Biochemist: The target is the outer-membrane lipoprotein YfiB from Pseudomonas aeruginosa: CQTKPPQTGLSAEQIAVLQEQGFELRDEGWEFGMSSKVLFGNNLDRLNPDSRNTLTKIARALLAVDIDKVRLEGHTDNYGDEGYNQKLSERRAESVAAVFREAGMPAANIEVRGLGMSKPVADNKTRAGRSENRRVAIIVPAE

The starting antibody Fv, numbered sequentially along its heavy (HC) and light (LC) chains, is: VH: QVQLVQSGAEVKKPGASVKVSCKAFGYTLTDYGIHWVRQAPGQGLEWVGWISGKSGRTNYAQKFQGRVTMTRDTSISTAYMELSRLRSDDTAVYYCARTSTLVNGGGIWGQGTMVTVSS VL: DIQMTQSPSSVSASVGDRVTIACRASESVEINLNWYQQRPGKAPQLLIYAASYLQSGVPSRFSGSGSGTDFTLTINSLQPEDFATYYCQQYEDESGTFGGGTKLEIK

Predicted structure:
Amino acid sequence: CQTKPPQTGLSAEQIAVLQEQGFELRDEGWEFGMSSKVLFGNNLDRLNPDSRNTLTKIARALLAVDIDKVRLEGHTDNYGDEGYNQKLSERRAESVAAVFREAGMPAANIEVRGLGMSKPVADNKTRAGRSENRRVAIIVPAE
Amino acid sequence: QVQLVQSGAEVKKPGASVKVSCKAFGYTLTDYGIHWVRQAPGQGLEWVGWISGKSGRTNYAQKFQGRVTMTRDTSISTAYMELSRLRSDDTAVYYCARTSTLVNGGGIWGQGTMVTVSS
Amino acid sequence: DIQMTQSPSSVSASVGDRVTIACRASESVEINLNWYQQRPGKAPQLLIYAASYLQSGVPSRFSGSGSGTDFTLTINSLQPEDFATYYCQQYEDESGTFGGGTKLEIK
């Protein structure tokens, strides 16, 4: 029988839930990205009902294992004005944040960042790559 | 109030260059991008290019590559479009237009600058 | 480049009529489409952004719809000040291409 020393970071149960929800470990923590097309459909920054339901389920699954701190990052492709893209990405991340607050996550524990075009994950020279860059990322810090 | 005020009309000979200015009032020039759009007499709107507010990065319509340069002087809140090697079919009204937090395109327009190219 | 085709090129209508103007993109622009009004001798003015969002100060008789490749501007109960030329513009790619315009004339 082994004792549990003091632990920083996420428990094995928390990691298992993150993996079940589709989060992958990256440099800044456990990350799950959703495309802006899936989230907003034909709306600029208003979530469609299916995406609200999915986000609610994610938030509840996290809260059920005492994960109550997230960072939400909005991202765009590199087309258009940098200032516009930064503000749009911030509004989109804030729409996701509202769902997490409604699900019971403390507002003080939800960080919103609008990163605009500054952190691409795919090639902006292709339409498919630009579509991948237009996303909101949910990040659970590893520590 | 936000507005864009452009320089006055110009008459140029073929082969010359023209530099149109667009002075911004009521906001910080580096907060929003500036589009340049032209309209030949009796014709529709034609996009010339764009300059980023924050970085000053430019993007030009392919038709104008190599002939247009867009710049800005943030110390006097002014954007510029320079078109070189002018020809008669460059005769048009040239507009500057600003983006906004909600609009990626021409949310606010200048009054236009007539450029006439004639021999 | 993404090509924008507007139809009709002109339309004659009376005050009080409902007018519909179409804009078609050669490939999907999602909702990245603006509508502008231009009165003679004046700079264009934004009416609709992101396909369906009404710009501040624009009367509610104007509306926009569509996504992907097919877009519509509708003017309900036409007013005398609405006789102008209307343009769509896409901003999905870096070119900012305009439609050819639709001139709305009084019958």
């Amino acid at each position: 029988c082994q004792t549990k020393p003091p632990q920083t970071g996420l428990s094995a149960e928390q990691i298992a839930v993150l993996q079940e929800q589709g989060f992958e470990l990256r440099d800044e923590g456990w990350e799950f990205g959703m495309s802006s097309k899936v989230l907003f459909g034909n709306n600029l920054d208003r979530l469609n009902p299916d995406s609200r339901n999915t986000l609610t389920k994610i938030a509840r699954a996290l809260l059920a294992v005492d994960i109550d701190k997230v960072r939400l990052e909005g991202h765009t492709d590199n087309y258009g004005d940098e200032g516009y893209n930064q503000k749009l990405s911030e509004r989109r991340a804030e729409s996701v944040a509202a769902v997490f607050r409604e699900a019971g996550m403390p507002a003080a524990n939800i960080e919103v960042r609008g990163l605009g075009m500054s952190k691409p994950v795919a090639d902006n020279k292709t339409r498919a790559g630009r579509s991948e860059n237009r996303r909101v990322a949910i990040i659970v810090p590893a520590e | 109030q936000v507005q864009l005020v452009q320089s006055g009309a110009e008459v140029k000979k073929p082969g010359a260059s023209v530099k149109v200015s667009c002075k911004a009032f009521g906001y910080t020039l580096t907060d929003y991008g500036i589009h340049w759009v032209r309209q030949a007499p009796g014709q529709g709107l034609e996009w010339v290019g764009w300059i980023s507010g924050k970085s000053g990065r430019t993007n030009y319509a392919q038709k104008f590559q190599g002939r247009v340069t867009m710049t800005r002087d943030t110390s006097i809140s002014t954007a510029y479009m320079e078109l070189s090697r002018l020809r008669s079919d460059d005769t048009a009204v040239y507009y500057c237009a600003r983006t906004s937090t909600l609009v990626n395109g021409g949310g606010i327009w200048g009054q236009g600058t007539m450029v006439t190219v004639s021999s | 480049d993404i090509q924008m085709t507007q139809s009709p090129s002109s339309v004659s209508a009376s005050v009080g009529d409902r007018v519909t103007i179409a804009c078609r993109a050669s490939e999907s622009v999602e909702i990245n489409l603006n509508w502008y009004q231009q009165r003679p001798g004046k700079a264009p003015q934004l009416l609709i952004y992101a396909a369906s969002y009404l710009q501040s100060g624009v009367p509610s008789r104007f509306s926009g719809s569509g996504s992907g490749t097919d877009f519509t501007l509708t003017i309900n109960s036409l007013q005398p000040e609405d006789f102008a030329t209307y343009y769509c513009q896409q901003y999905e790619d870096e070119s900012g291409t305009f439609g050819g315009g639709t001139k709305l004339e009084i019958k």

All structures and binding effects discussed here are computed, not measured.

The first design makes LC S28D, Y49L, E92Y and E94Y. What happens?

Structural biologist: LC Glu94 rests against target Tyr79. LC Ser28 grazes target Arg127, LC Tyr49 target Leu44, and LC Glu92 target Tyr79, Arg127 and Arg134. Predicted stability hardly changes, so the starting design remains the parent, our best so far. LC Asp28 and Tyr92 hydrogen-bond to target Arg127, and LC Tyr94 meets target Gly80 and Asp81, with no apparent net benefit.

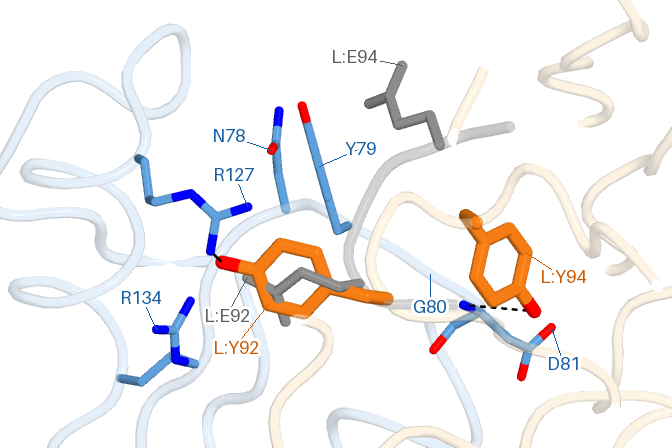
LC E94Y and E92Y, with old side chains gray, new ones orange and target residues, including Tyr79, Asp81 and Arg127, blue. Here and below, any dashes link polar atoms that lie close in one sampled model; some don't hold up in repeat predictions, and the text doesn't count them.

Biochemist: What about HC L29F with LC E30D?

Structural biologist: HC Leu29 has no stable target contact, while LC Glu30 forms a salt bridge with target Arg134. The pair is predicted to stabilize the complex and becomes the parent. The shorter LC Asp30 pairs with target Lys37 instead, and HC Phe29 stays off the interface. Either the new bridge or better internal loop packing could help.

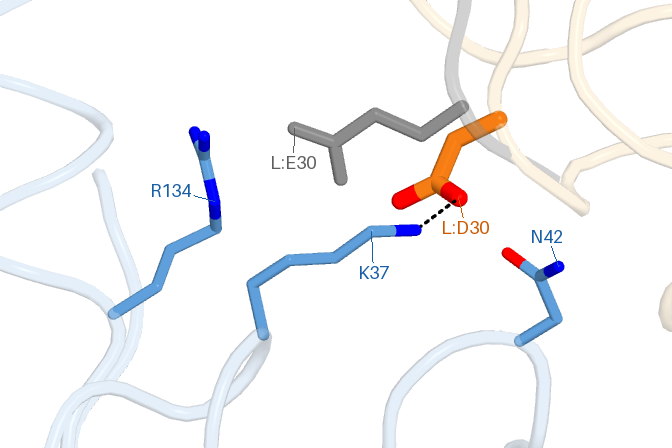
LC E30D with target Lys37, Asn42 and Arg134.

Biochemist: And HC N104L with LC Y53T?

Structural biologist: HC Asn104 lies against target Tyr84; LC Tyr53 covers target Leu44 and hydrogen-bonds to its backbone. The prediction is strong destabilization. No reliable binding arrangement emerges, though threonine may be too short to replace the tyrosine's contacts.

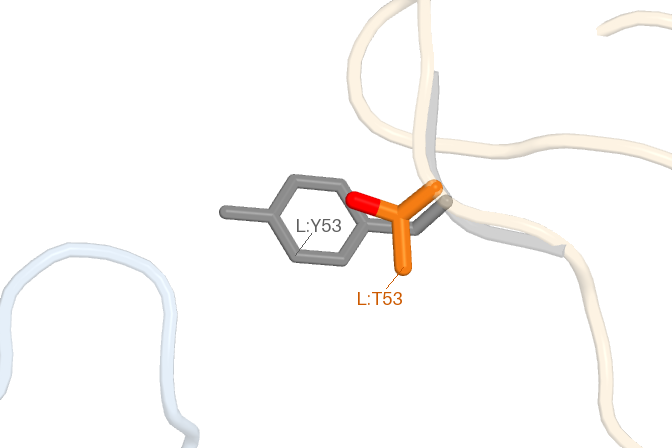
LC Y53T, with the old binder superimposed on the new pose.

Biochemist: Suppose we make HC N104W and LC A50W?

Structural biologist: These residues touch target Tyr84 and Leu44, respectively. The tryptophans are predicted to destabilize the complex greatly. Their placement is uncertain, but two large rings could crowd the interface.

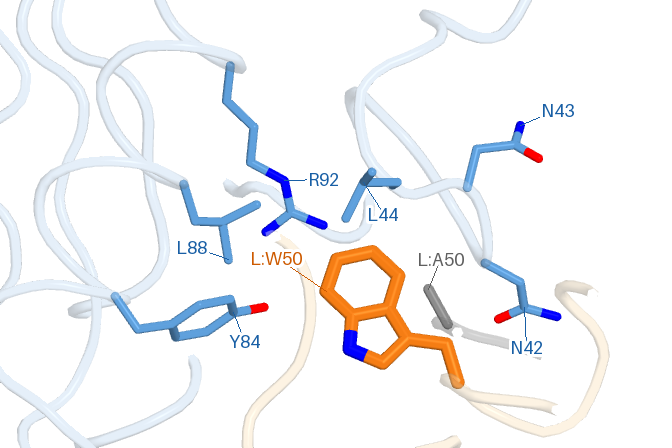
LC A50W with target residues including Leu44, Tyr84 and Leu88.

Biochemist: How do HC Y32K, L102A and N104L fare with LC A50V?

Structural biologist: HC Tyr32 brushes target Asp81, while HC Leu102, HC Asn104 and LC Ala50 contact target Arg91, Tyr84 and Leu44, respectively. A large destabilization is predicted. The new contacts cannot be trusted, and with several packing residues changed together, none can be singled out.

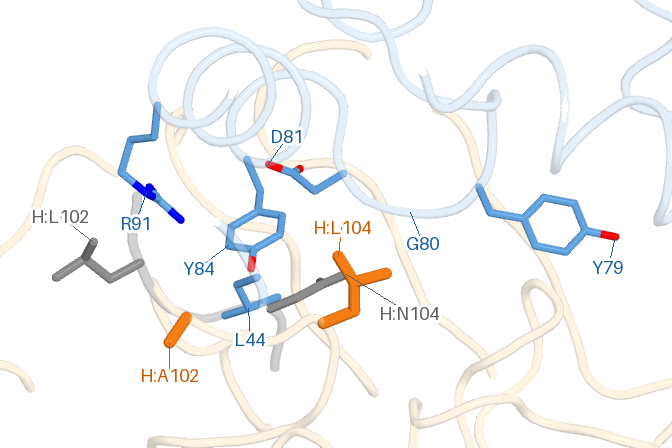
HC N104L and L102A with target residues including Asp81, Tyr84 and Arg91.

Biochemist: What follows from HC N104D and LC D93Y?

Structural biologist: HC Asn104 sits on target Tyr84, and LC Asp93 only skims target Tyr79. This design is predicted to destabilize the complex. LC Tyr93 gains packing with target Tyr79 and a hydrogen bond to target Arg127, but HC Asp104 disengages, and HC Ser52 and Ser55 lose their bonds to target Glu82. An added negative charge may be unwelcome near target Asp81.

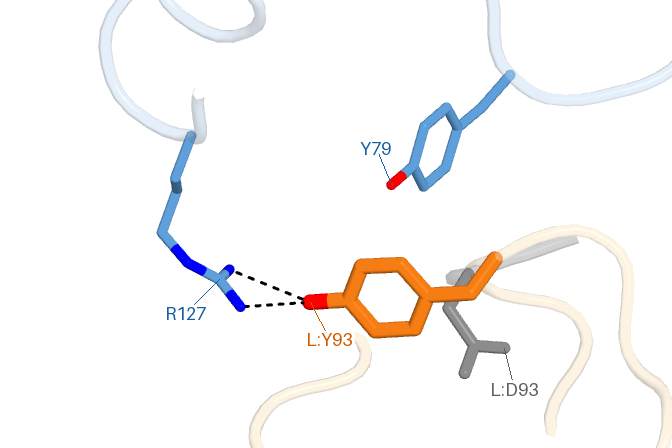
LC D93Y with target Tyr79 and Arg127.

Biochemist: And HC N104D and LC D93Y together with HC D31K and LC V29I?

Structural biologist: Of the added positions, HC Asp31 lightly touches target Asp81 and Gly83, and LC Val29 has no lasting contact. Modelling indicates severe destabilization. HC Lys31 hydrogen-bonds to target Gln86 and the backbone of target Gly83, and HC Lys54 pairs with target Glu82. These gains apparently cannot offset losing the same HC 104 contact and serine bonds.

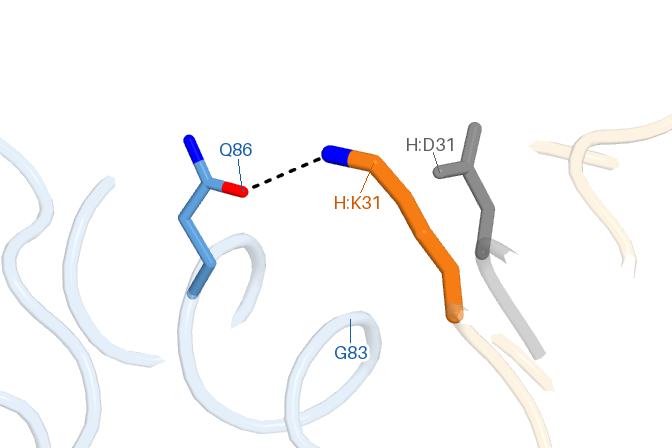
HC D31K with target Gly83 and Gln86.

Biochemist: What does HC Y32N with LC D30Y do?

Structural biologist: HC Tyr32 grazes target Asp81, and LC Asp30 bridges to target Lys37. Replacing both is predicted to destabilize the complex. LC Tyr30 packs against target Gly41 and bonds to its backbone, possibly a poor trade for a charge pair. HC Asn32 remains marginal.

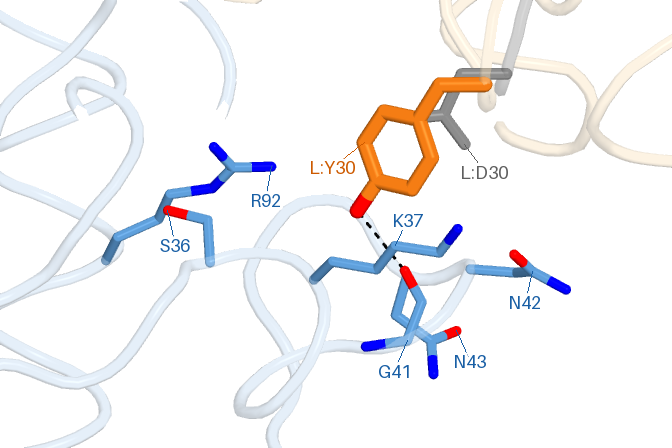
LC D30Y with target residues including Lys37 and Gly41.

Biochemist: How about HC N104K and LC I31T?

Structural biologist: HC Asn104 contacts target Tyr84, and LC Ile31 nestles against target Asn42 and Leu44. The complex is predicted to be greatly destabilized, with no dependable docking geometry. Lysine may fit poorly, and threonine offers less nonpolar surface than isoleucine.

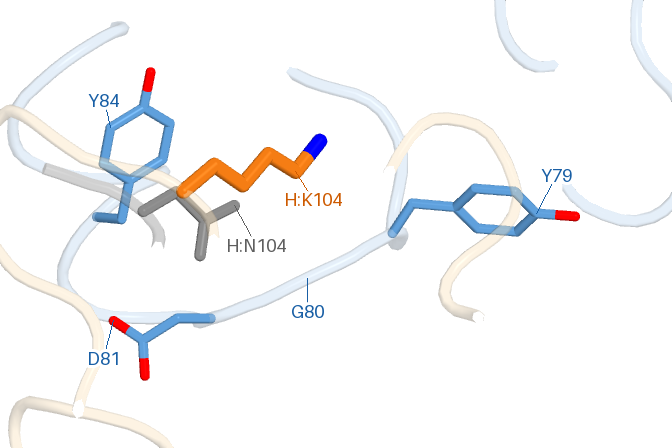
HC N104K with target Tyr79, Gly80, Asp81 and Tyr84.

Biochemist: And HC D31K with HC T99S?

Structural biologist: HC Asp31 skims target Asp81 and Gly83; HC Thr99 both packs against and hydrogen-bonds to target Asp81. Stability is predicted to stay about level, so the parent stands. HC Lys31 gains a backbone bond with target Gly83, while HC Ser99 keeps only the packing. Gains and losses may cancel.

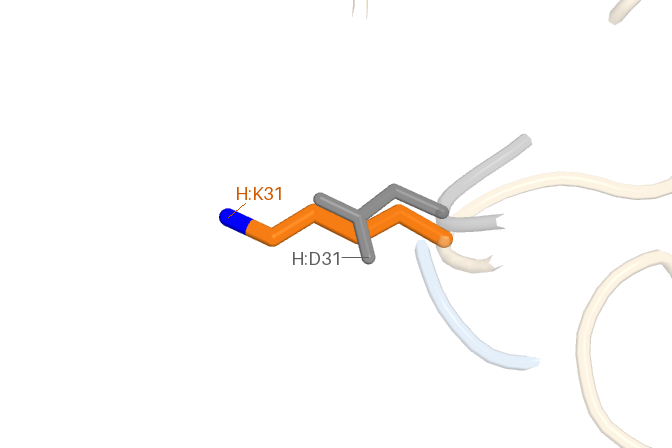
Close-up of HC D31K.

Biochemist: What if HC T99S accompanies HC T101E?

Structural biologist: HC Thr99 engages target Asp81, and HC Thr101 leans on target Lys87. These substitutions are predicted to stabilize the complex, and both carry forward. Each position keeps its packing, HC Glu101 bonds through its backbone to target Arg91, and LC Glu92 gains a salt bridge to target Arg127. Glutamate plausibly suits the basic Lys87 and Arg91 patch, although its effect is not isolated.

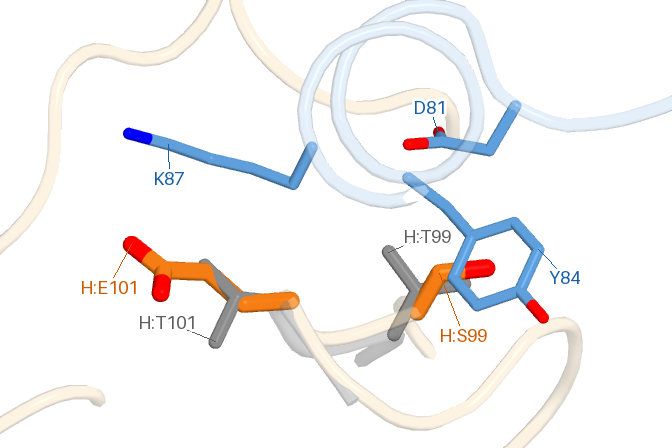
HC T101E and T99S with target Asp81, Tyr84 and Lys87.

Biochemist: What comes of HC I34M and LC L54R?

Structural biologist: Neither original residue consistently touches YfiB. Together the changes are predicted to destabilize the complex. The replacements also stay off the target, yet hydrogen bonds to target Leu44, Asn78 and Arg91 disappear, suggesting an indirect effect on loop positioning.

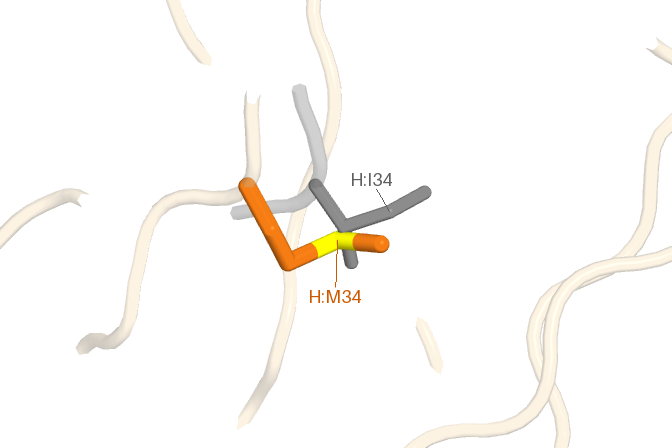
Close-up of HC I34M.

Biochemist: And HC I34M and LC L54R alongside HC S52G and LC S95A?

Structural biologist: Only HC Ser52 has a steady contact, a hydrogen bond to target Glu82. Destabilization is again predicted. HC Gly52 gives up that bond, but HC Ser55 engages the same glutamate, while LC Ser67 releases target Asn42. The contacts offer no clear explanation.

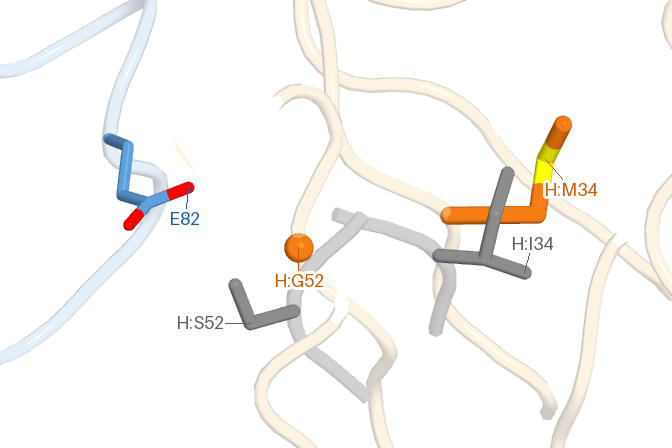
HC S52G and I34M with target Glu82.

Biochemist: How do HC D31T and L102I fare with LC D30Y and A50K?

Structural biologist: HC Asp31 shares a backbone bond with target Gly83, and HC Leu102 brushes target Tyr84 and Arg91. LC Asp30 pairs with target Lys37, and LC Ala50 abuts target Leu44. The set is predicted to destabilize the complex sharply. Both HC positions keep their contacts and LC Lys50 reaches target Tyr84, but the salt bridge vanishes and LC Ile31 leaves target Leu44. Those losses may be responsible.

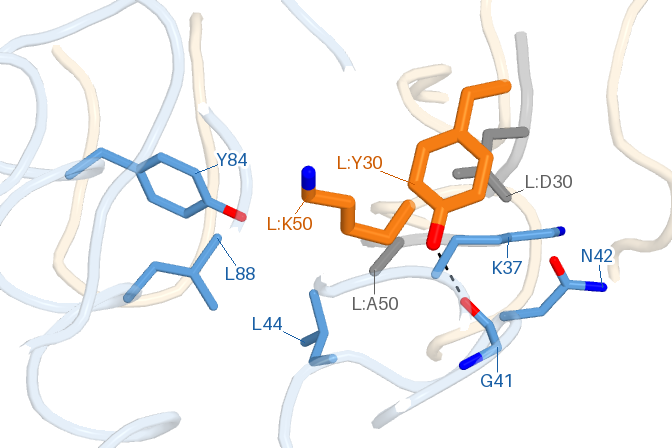
LC D30Y and A50K with target residues including Lys37, Leu44 and Tyr84.

Biochemist: What about HC W50Y, S52Y and E101Y with LC D93W?

Structural biologist: HC Trp50 grazes target Gly80 and Asp81, and LC Asp93 target Tyr79. HC Ser52 bonds to target Glu82, and HC Glu101 meets target Lys87 and Arg91. Strong destabilization is expected, and the binder finds no convincing position. Added bulk and lost negative charge are both plausible causes.

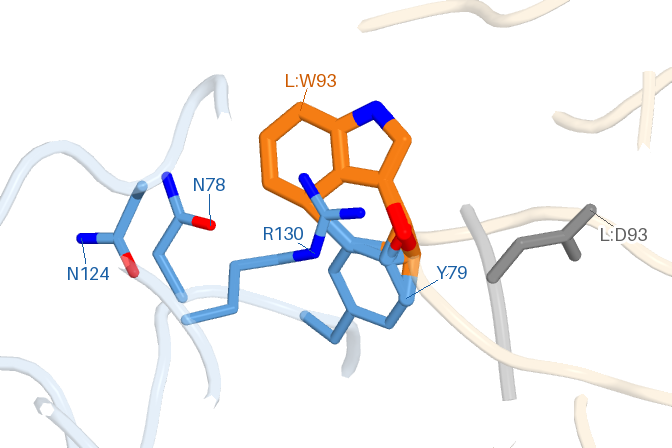
LC D93W with target Asn78, Tyr79, Asn124 and Arg130.

Biochemist: And HC S99T, E101T and G107A with LC D30E?

Structural biologist: HC Ser99 touches target Asp81, HC Glu101 target Lys87 and Arg91, and LC Asp30 target Lys37; HC Gly107 has no regular partner. This design is predicted to destabilize the complex substantially. The threonines preserve those contacts, but LC Glu30 returns to target Arg134 and HC Ser52 releases target Glu82. Three substitutions restore starting residues, suggesting that at least one of the earlier changes matters.

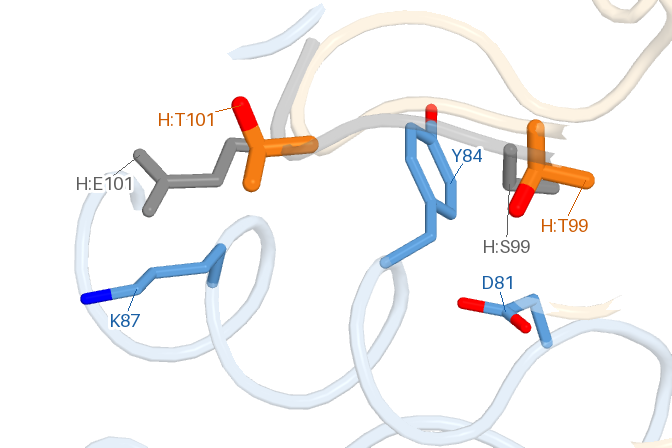
HC E101T and S99T with target Asp81, Tyr84 and Lys87.

Biochemist: What happens with HC S52G and G107A plus LC S95A and G96P?

Structural biologist: HC Ser52 hydrogen-bonds to target Glu82; the others lack persistent target contacts. The combination is predicted to stabilize the complex and becomes the parent. The new residues make little or no contact themselves, but the backbones of HC Gly53, Lys54 and Ser55 now bond to target Glu82. Glycine may let the loop cradle that carboxylate. However, HC S52G and LC S95A also occur in a design predicted to be destabilizing, so context seems to matter.

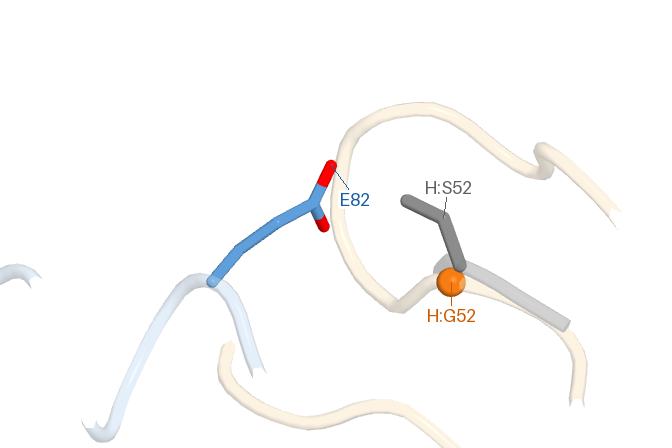
HC S52G with target Glu82.

Biochemist: Which design is best overall?

Structural biologist: This one, which is predicted to stabilize the complex greatly relative to the start. It carries HC L29F, S52G, T99S, T101E and G107A with LC E30D, S95A and G96P: VH: QVQLVQSGAEVKKPGASVKVSCKAFGYTFTDYGIHWVRQAPGQGLEWVGWIGGKSGRTNYAQKFQGRVTMTRDTSISTAYMELSRLRSDDTAVYYCARSSELVNGGAIWGQGTMVTVSS VL: DIQMTQSPSSVSASVGDRVTIACRASESVDINLNWYQQRPGKAPQLLIYAASYLQSGVPSRFSGSGSGTDFTLTINSLQPEDFATYYCQQYEDEAPTFGGGTKLEIK

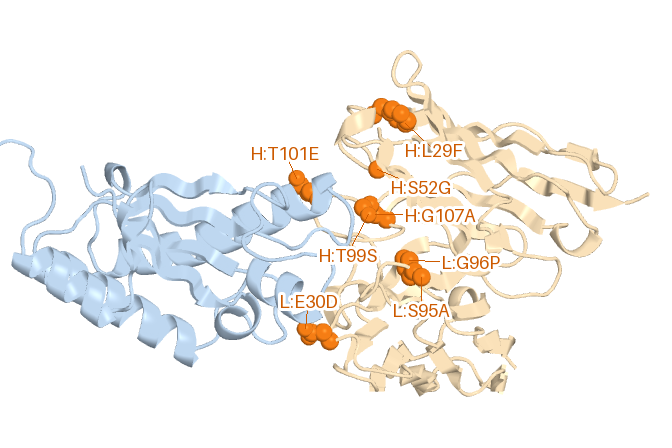
The final complex, with YfiB pale blue, the binder pale orange and side chains differing from the start as orange spheres.

Biochemist: So what does YfiB want from a binder?

Structural biologist: The predictions favor backbone hydrogen bonds to target Asp81, Glu82 and Gly83, supplied by HC 31, 33 and 53 to 55, with small residues at HC 52 and 99. They favor acidic side chains near basic ones: LC Asp30 at target Lys37, and HC Glu101 beside target Lys87. Target Leu44 is best surrounded by LC Ile31, Tyr49, Tyr53 and a compact Ala50, and target Tyr84 met by the neutral, polar HC Asn104.

They disfavor replacing HC Asn104, enlarging LC Ala50 or putting tyrosine at LC 30, and extra aromatic contacts bring no assured benefit. Because every design combines substitutions, these preferences for individual positions remain inferences.